Client: The target is thioredoxin-dependent peroxiredoxin: MSEKEIQEQQSAPDFTLPAVGNEEIVKDGKVHLEDLKGHNVVLYFYPKDDTPGCTAEACSFRDADHEMQKRGIVVLGVSADNIASHQKFAAKYGLSFPLLADTDTTVSQLYGVWKERNMYGKKFMGVNRETFLIDKEGVVRKIWPKVKAEGHAQEVLDTVESLHL

My starting nanobody, numbered sequentially, is: QVQLVESGGGLAKPGGSLRLSCVATGTKRSLKSMGWYRQAPGKDRELVAEIGWLGSTKYADSVKGRFTISRDDAKNAVYLQMSDLKSEDTAVYYCNIKLYRRGALPGDYDNYWGQGTRVTVSS

The two are predicted to dock like this:
Amino acid sequence: MSEKEIQEQQSAPDFTLPAVGNEEIVKDGKVHLEDLKGHNVVLYFYPKDDTPGCTAEACSFRDADHEMQKRGIVVLGVSADNIASHQKFAAKYGLSFPLLADTDTTVSQLYGVWKERNMYGKKFMGVNRETFLIDKEGVVRKIWPKVKAEGHAQEVLDTVESLHL
Amino acid sequence: QVQLVESGGGLAKPGGSLRLSCVATGTKRSLKSMGWYRQAPGKDRELVAEIGWLGSTKYADSVKGRFTISRDDAKNAVYLQMSDLKSEDTAVYYCNIKLYRRGALPGDYDNYWGQGTRVTVSS
């Protein structure tokens, strides 16, 4: 089976995932991506709740949330952690945007971010840190295949501005 | 310091229209919603209309089909278009903003209120 590769200017694959967060976005405990058409969406994937890099990235989006709202940008964070883990992570760091639980990694595989990782000689599968900017029509406009956690939210804001979204 | 400045109240005849406006300043936190409440003499304050930051709306049953809430994000303003006014719409109308508290999870927000603008509907 050939591995899917999401490309810019293609429709973002649809999904529904369990989630915690803002009740205007999270409905009946879930986020359905198709329901967010009409808004720009930042869909970012991260390896694991409450680790230094993932925390820095999440806090970067938290600190930019007011500005994201002013530009009509919905931020969604996705990892393979379950809902209970997401609730703890969000509470600990005051994260205001939804966290989505891809516990069977189906959506991470759909987006091509479920990849082999190598840590100190041990190989394992994991969620890669990647970000997708999806426009109001559901089209992927920018992909960050290697995300540097610090400053990433501002990088996204700058890109939204430069693309006139 | 959050400040809400209301305008647009006044006297109307039954069947008439008024448009209320409210501009919020000092808001550096994420918006949950903006809205309008009203309080008639001898009654409790009640929700009239509320609009979330993504544009979802909620209306009191008594005003559905007659009142429309809207927002202007650039001006940080909320509006209430009131049409087909009735004497029972007579009240003081209060602008409301709900802002999420930083570092708090869902449901944690602060309410801020305007000083109110009077609407009187009479012959």

Consultant: All structures and binding changes discussed here are computed predictions, not experimental observations.

Client: What happens with Y to F at position 100 and G to N at position 107, in CDR3?

Consultant: This mutant is predicted to stabilize the complex and becomes the parent sequence. F100 gives up tyrosine's hydrogen bond to target N22 but still packs there. Where glycine had no steady contact, N107 hydrogen-bonds to the backbone of target G21 and E23 and rests against E23. That grip on the loop may help, though neither swap is tested alone.

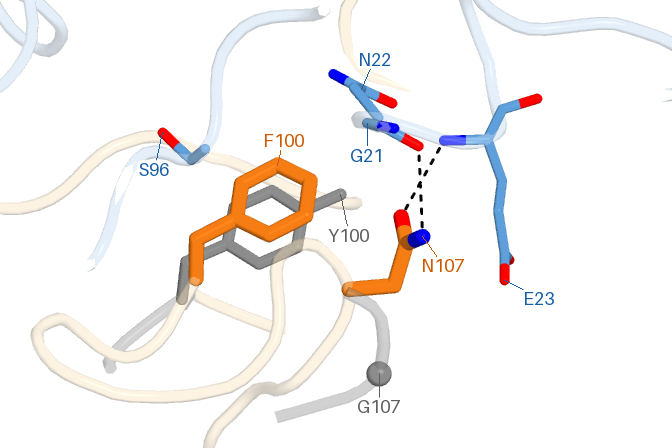
Y to F at position 100 and G to N at position 107 near target G21, N22 and E23, with old side chains gray, new ones orange and target residues blue. Each close-up shows one of several predicted models, with close polar atoms joined by dashes; some don't hold up in repeat predictions, and the text doesn't count them.

Client: And T to Y at position 27 with S to Y at position 30, in CDR1?

Consultant: Predicted stability is about the same, so the parent sequence stays. Hydrogen bonds to the target helix at H66 and D65 give way to ring packing on H66, D65 and Q69, and binder K32 and R102 lose salt bridges. Gains and losses may cancel.

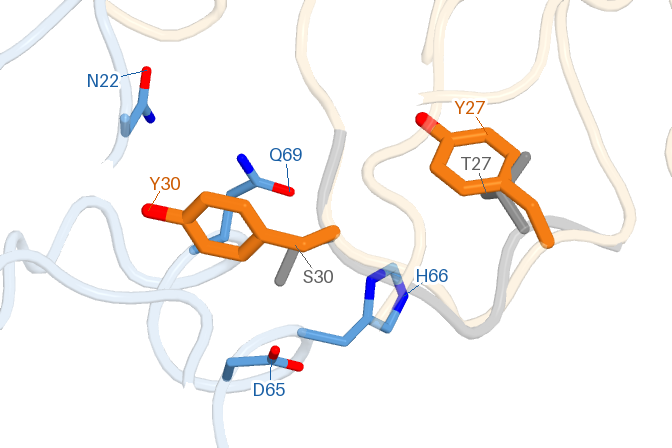
T to Y at position 27 and S to Y at position 30, beside target D65, H66 and Q69.

Client: What about W to R at position 53, in CDR2?

Consultant: The swap is predicted to leave stability essentially unchanged and is not kept. Tryptophan packs against target Q69, G72, I73 and V74. Arginine retains the Q69 packing and the backbone hydrogen bond to target E24, and adds a salt bridge to target D65, apparently an even trade for the lost surface.

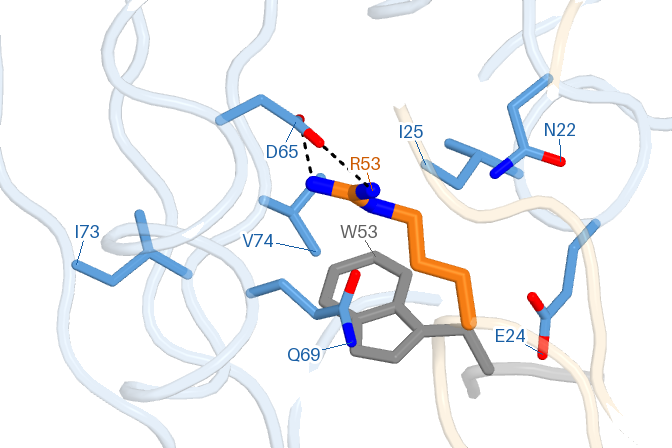
W to R at position 53, with target E24, D65, Q69, I73 and V74.

Client: K to R at position 32 with L to V at position 54?

Consultant: The pair is predicted to destabilize the complex and is dropped. R32 preserves the salt bridge to target E23. The shorter V54 gains a backbone hydrogen bond to target H39 but no longer reaches target V74. Lost hydrophobic packing could contribute, but the swaps' effects cannot be separated.

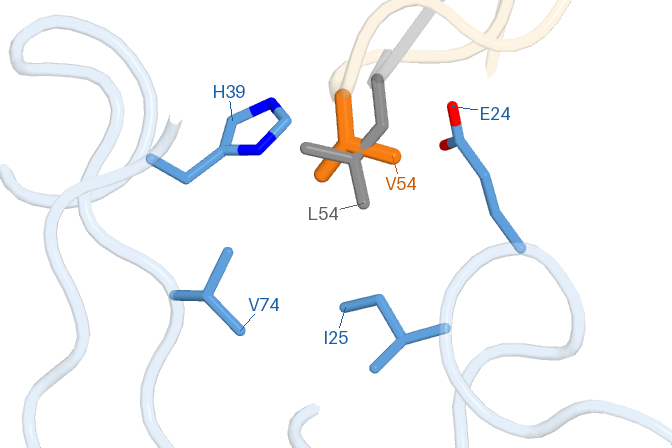
L to V at position 54, near target E24, I25, H39 and V74.

Client: G to A at position 52 with G to S at position 55?

Consultant: These are predicted to destabilize the complex, so both glycines stay. Position 52 only grazes target E24 either way, but binder positions 53, 55 and 56 lose their hydrogen bonds to it. Glycine permits unusual backbone angles, which this turn may need to cradle the glutamate.

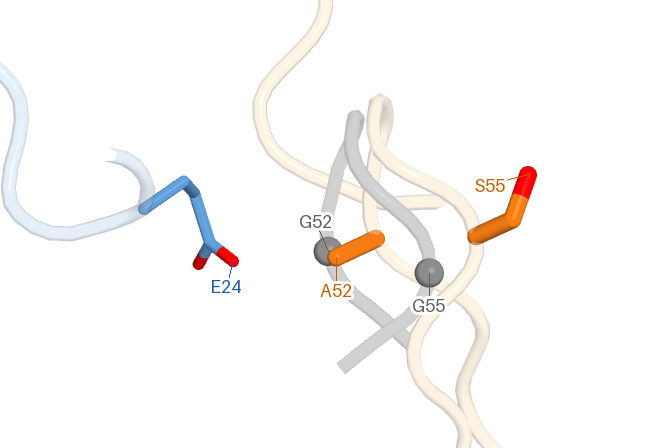
G to A at position 52 and G to S at position 55, around target E24.

Client: S to T at position 56?

Consultant: Threonine is predicted to stabilize the complex and joins the parent sequence. Like serine, it hydrogen-bonds to target E24 through backbone and side chain and packs against it. The contacts do not explain the gain, though the branched side chain might steady the loop.

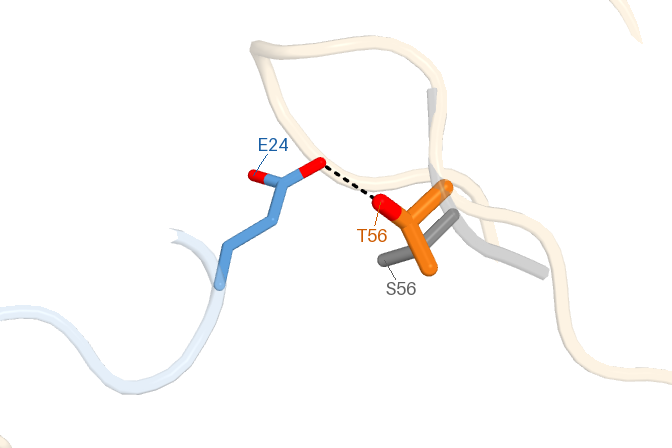
S to T at position 56, beside target E24.

Client: L to V at position 31?

Consultant: The prediction is neutral, and leucine stays. The hydrogen bond to target Q69 comes from the binder's backbone, so valine can make it too. Binder L54 slips off target V74, evidently at little cost here.

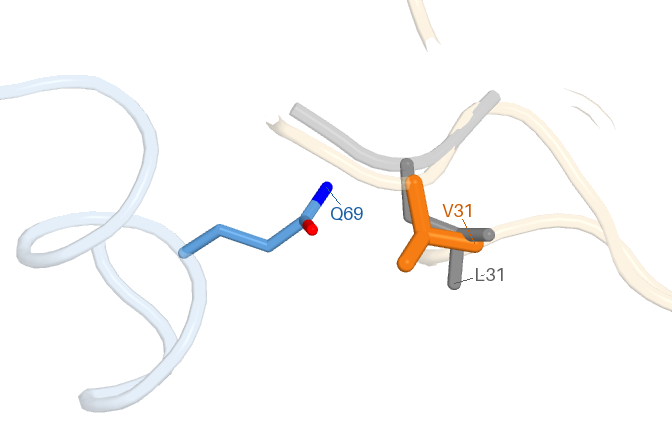
L to V at position 31, beside target Q69.

Client: S to A at position 33 with G to K at position 52?

Consultant: This mutant is predicted to neither stabilize nor destabilize the complex and is set aside. Neither residue at position 33 steadily touches the target. K52 packs against target E24 without forming a salt bridge, and binder N107 adds packing on target N22. Position 52 can apparently accommodate a side chain, which casts more suspicion on the earlier serine at 55.

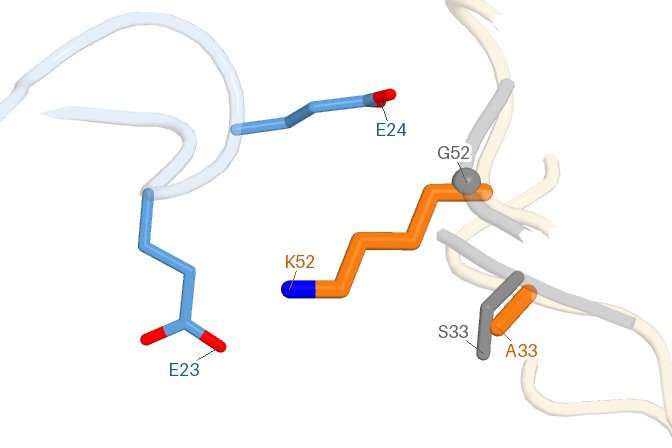
S to A at position 33 and G to K at position 52, near target E23 and E24.

Client: L to I at position 54?

Consultant: Predicted stability hardly moves, so leucine remains. Isoleucine holds on to target E24 and H39 but loses I25 and V74. Losing V74 therefore seems insufficient to explain the earlier result with valine at this position.

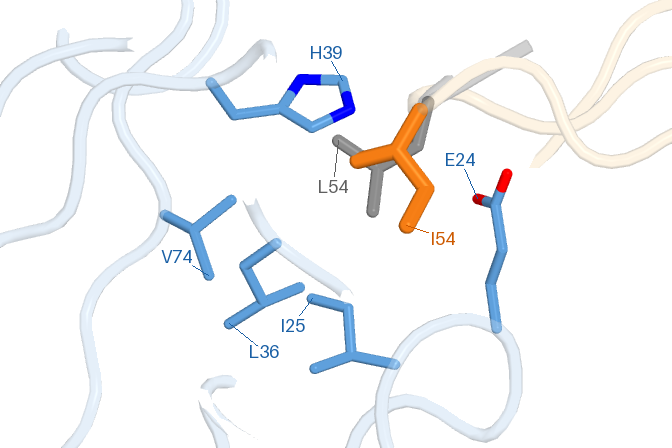
L to I at position 54, with target E24, I25, H39 and V74.

Client: K to L at position 28 with D to N at position 108?

Consultant: Together they are predicted to destabilize the complex and are discarded. Before and after, position 28 just brushes target H66 and position 108 has no steady contact. Yet binder R29 loses its backbone hydrogen bond to H66, and binder K32 its salt bridge to target E23, suggesting an indirect effect on the loops.

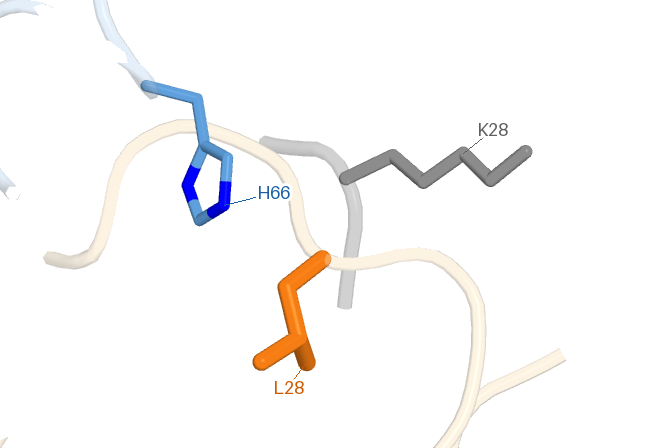
K to L at position 28, near target H66.

Client: R to S at position 29 with L to R at position 31?

Consultant: This mutant is predicted to destabilize the complex severely, so the parent sequence stands. The original residues hydrogen-bond through their backbones to target H66 and Q69. The mutant has no reliable placement on the target, so its contacts cannot be read and the cause is uncertain.

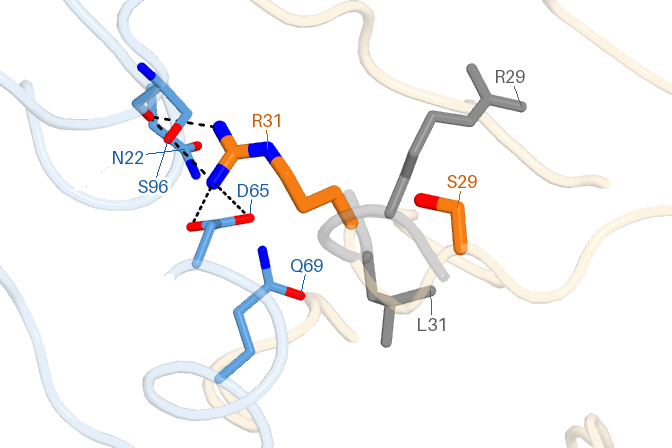
R to S at position 29 and L to R at position 31, with target N22, D65 and Q69.

Client: W to R at position 53 again, now with P to N at position 106?

Consultant: The combination is predicted to stabilize the complex, and both swaps enter the parent sequence. R53 again forms a salt bridge with target D65, while N106 gives up proline's packing on target G21. The binder shifts: its framework D73 engages target Q69 and K70, its R29 and L31 lose their backbone hydrogen bonds, and its R102 releases D65. Arginine alone was neutral in an earlier parent sequence, so the gain may depend on the combination and the new pose.

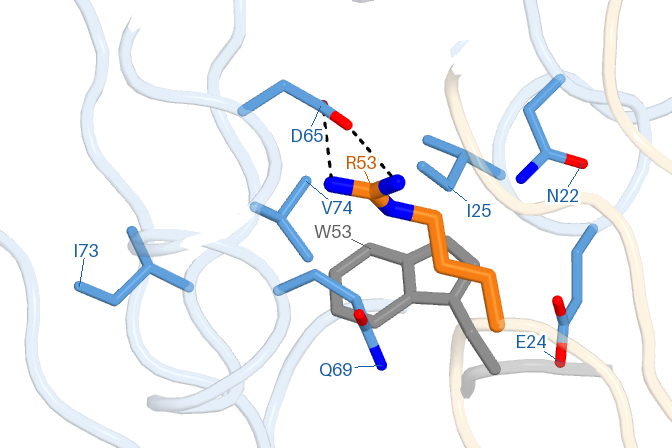
W to R at position 53, among target E24, D65, Q69 and V74.

Client: G to W at position 103?

Consultant: Tryptophan is predicted to destabilize the complex and is not adopted. Glycine makes a backbone-to-backbone hydrogen bond with target L95. The ring instead packs on target A90, A91, G94 and L95, while binder L105 loses target V20, G21 and A90. Its bulk probably displaces a better-fitting arrangement.

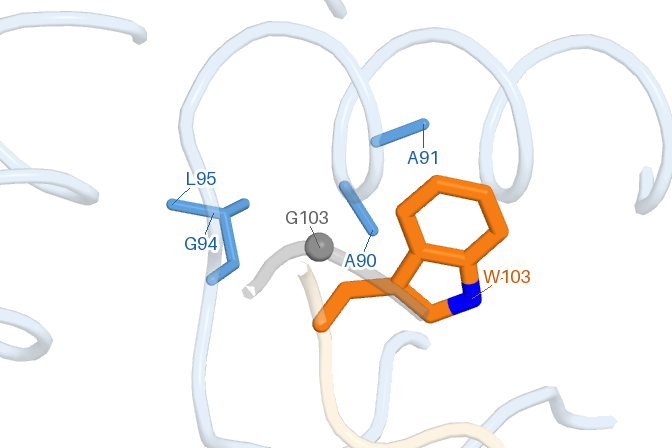
G to W at position 103, against target A90, A91, G94 and L95.

Client: L to N at position 31 with F to Y at position 100?

Consultant: Strong destabilization is predicted, and neither swap is retained. In the parent sequence, L31 only skims target D65 and Q69, and F100 packs on target N22. The mutant finds no dependable pose. Both positions become more polar, which might disturb the binder's own packing, but that is conjecture.

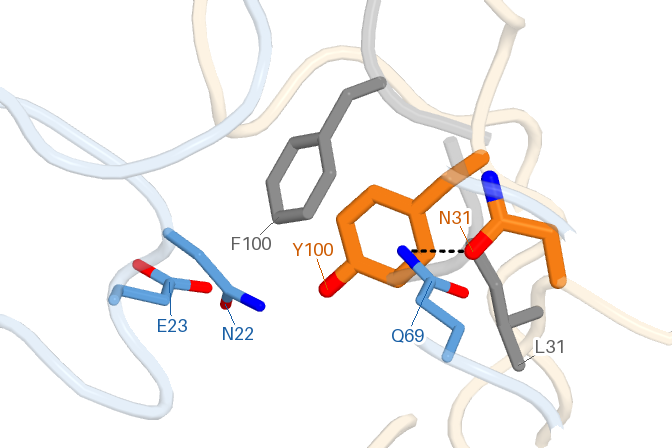
L to N at position 31 and F to Y at position 100, near target N22, E23 and Q69.

Client: S to G at position 30 with L to F at position 54?

Consultant: The complex is predicted to be about as stable as before, so the parent sequence holds. G30 lacks serine's hydrogen bond to target D65, while F54 reproduces leucine's packing on target E24, I25, H39 and V74. That patch seems to have room for a ring.

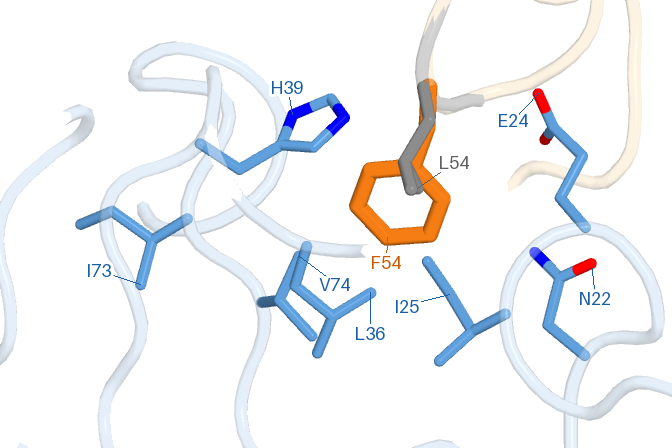
L to F at position 54, with target E24, I25, H39 and V74.

Client: R to H at position 53 with F to Y at position 100?

Consultant: These swaps are predicted to destabilize the complex greatly and are left out. Both new residues hydrogen-bond to target N22, and CDR1 regains its backbone bonds to the helix. However, the shorter, mostly neutral histidine loses the salt bridge to target D65, and binder D73 leaves target Q69. Those losses may outweigh the gains, although tyrosine could also be responsible.

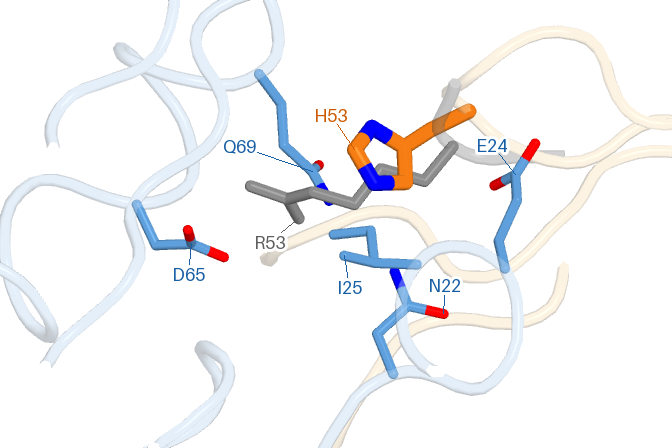
R to H at position 53, near target N22, E24, D65 and Q69.

Client: Which design is best overall?

Consultant: The one carrying R53, T56, F100, N106 and N107, predicted with a confident interface to form a far more stable complex than the start: QVQLVESGGGLAKPGGSLRLSCVATGTKRSLKSMGWYRQAPGKDRELVAEIGRLGTTKYADSVKGRFTISRDDAKNAVYLQMSDLKSEDTAVYYCNIKLFRRGALNNDYDNYWGQGTRVTVSS

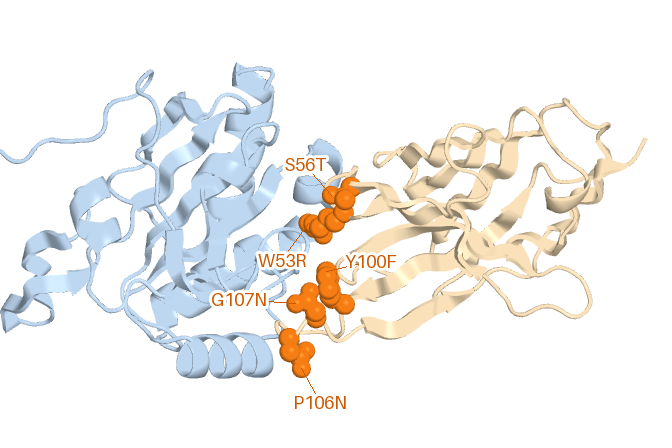
The whole final complex, with the target pale blue, the binder pale orange and side chains that differ from the start as orange spheres.

Client: What does this target want from a binder?

Consultant: The predictions favor a close grip on the target's G21 to E24 loop. Binder positions 53 to 56 cradle E24, with a sizeable hydrophobic residue at 54, glycine at 55 and threonine at 56. Binder K32 pairs with target E23, while F100 and N107, favored as a pair, add packing and hydrogen bonds along the loop.

On the target helix, they favor binder R53 reaching D65, introduced alongside N106, with framework D73 meeting Q69 and K70. Binder G103 stays small beside target L95, leaving binder L105 room to pack around target V20 and A90.

They argue against bulk at 103 and, less certainly because those swaps came in pairs, against serine at 55, polar residues at 31, histidine at 53 and restoring tyrosine at 100. Extra contacts alone do not ensure a predicted gain when they displace existing ones.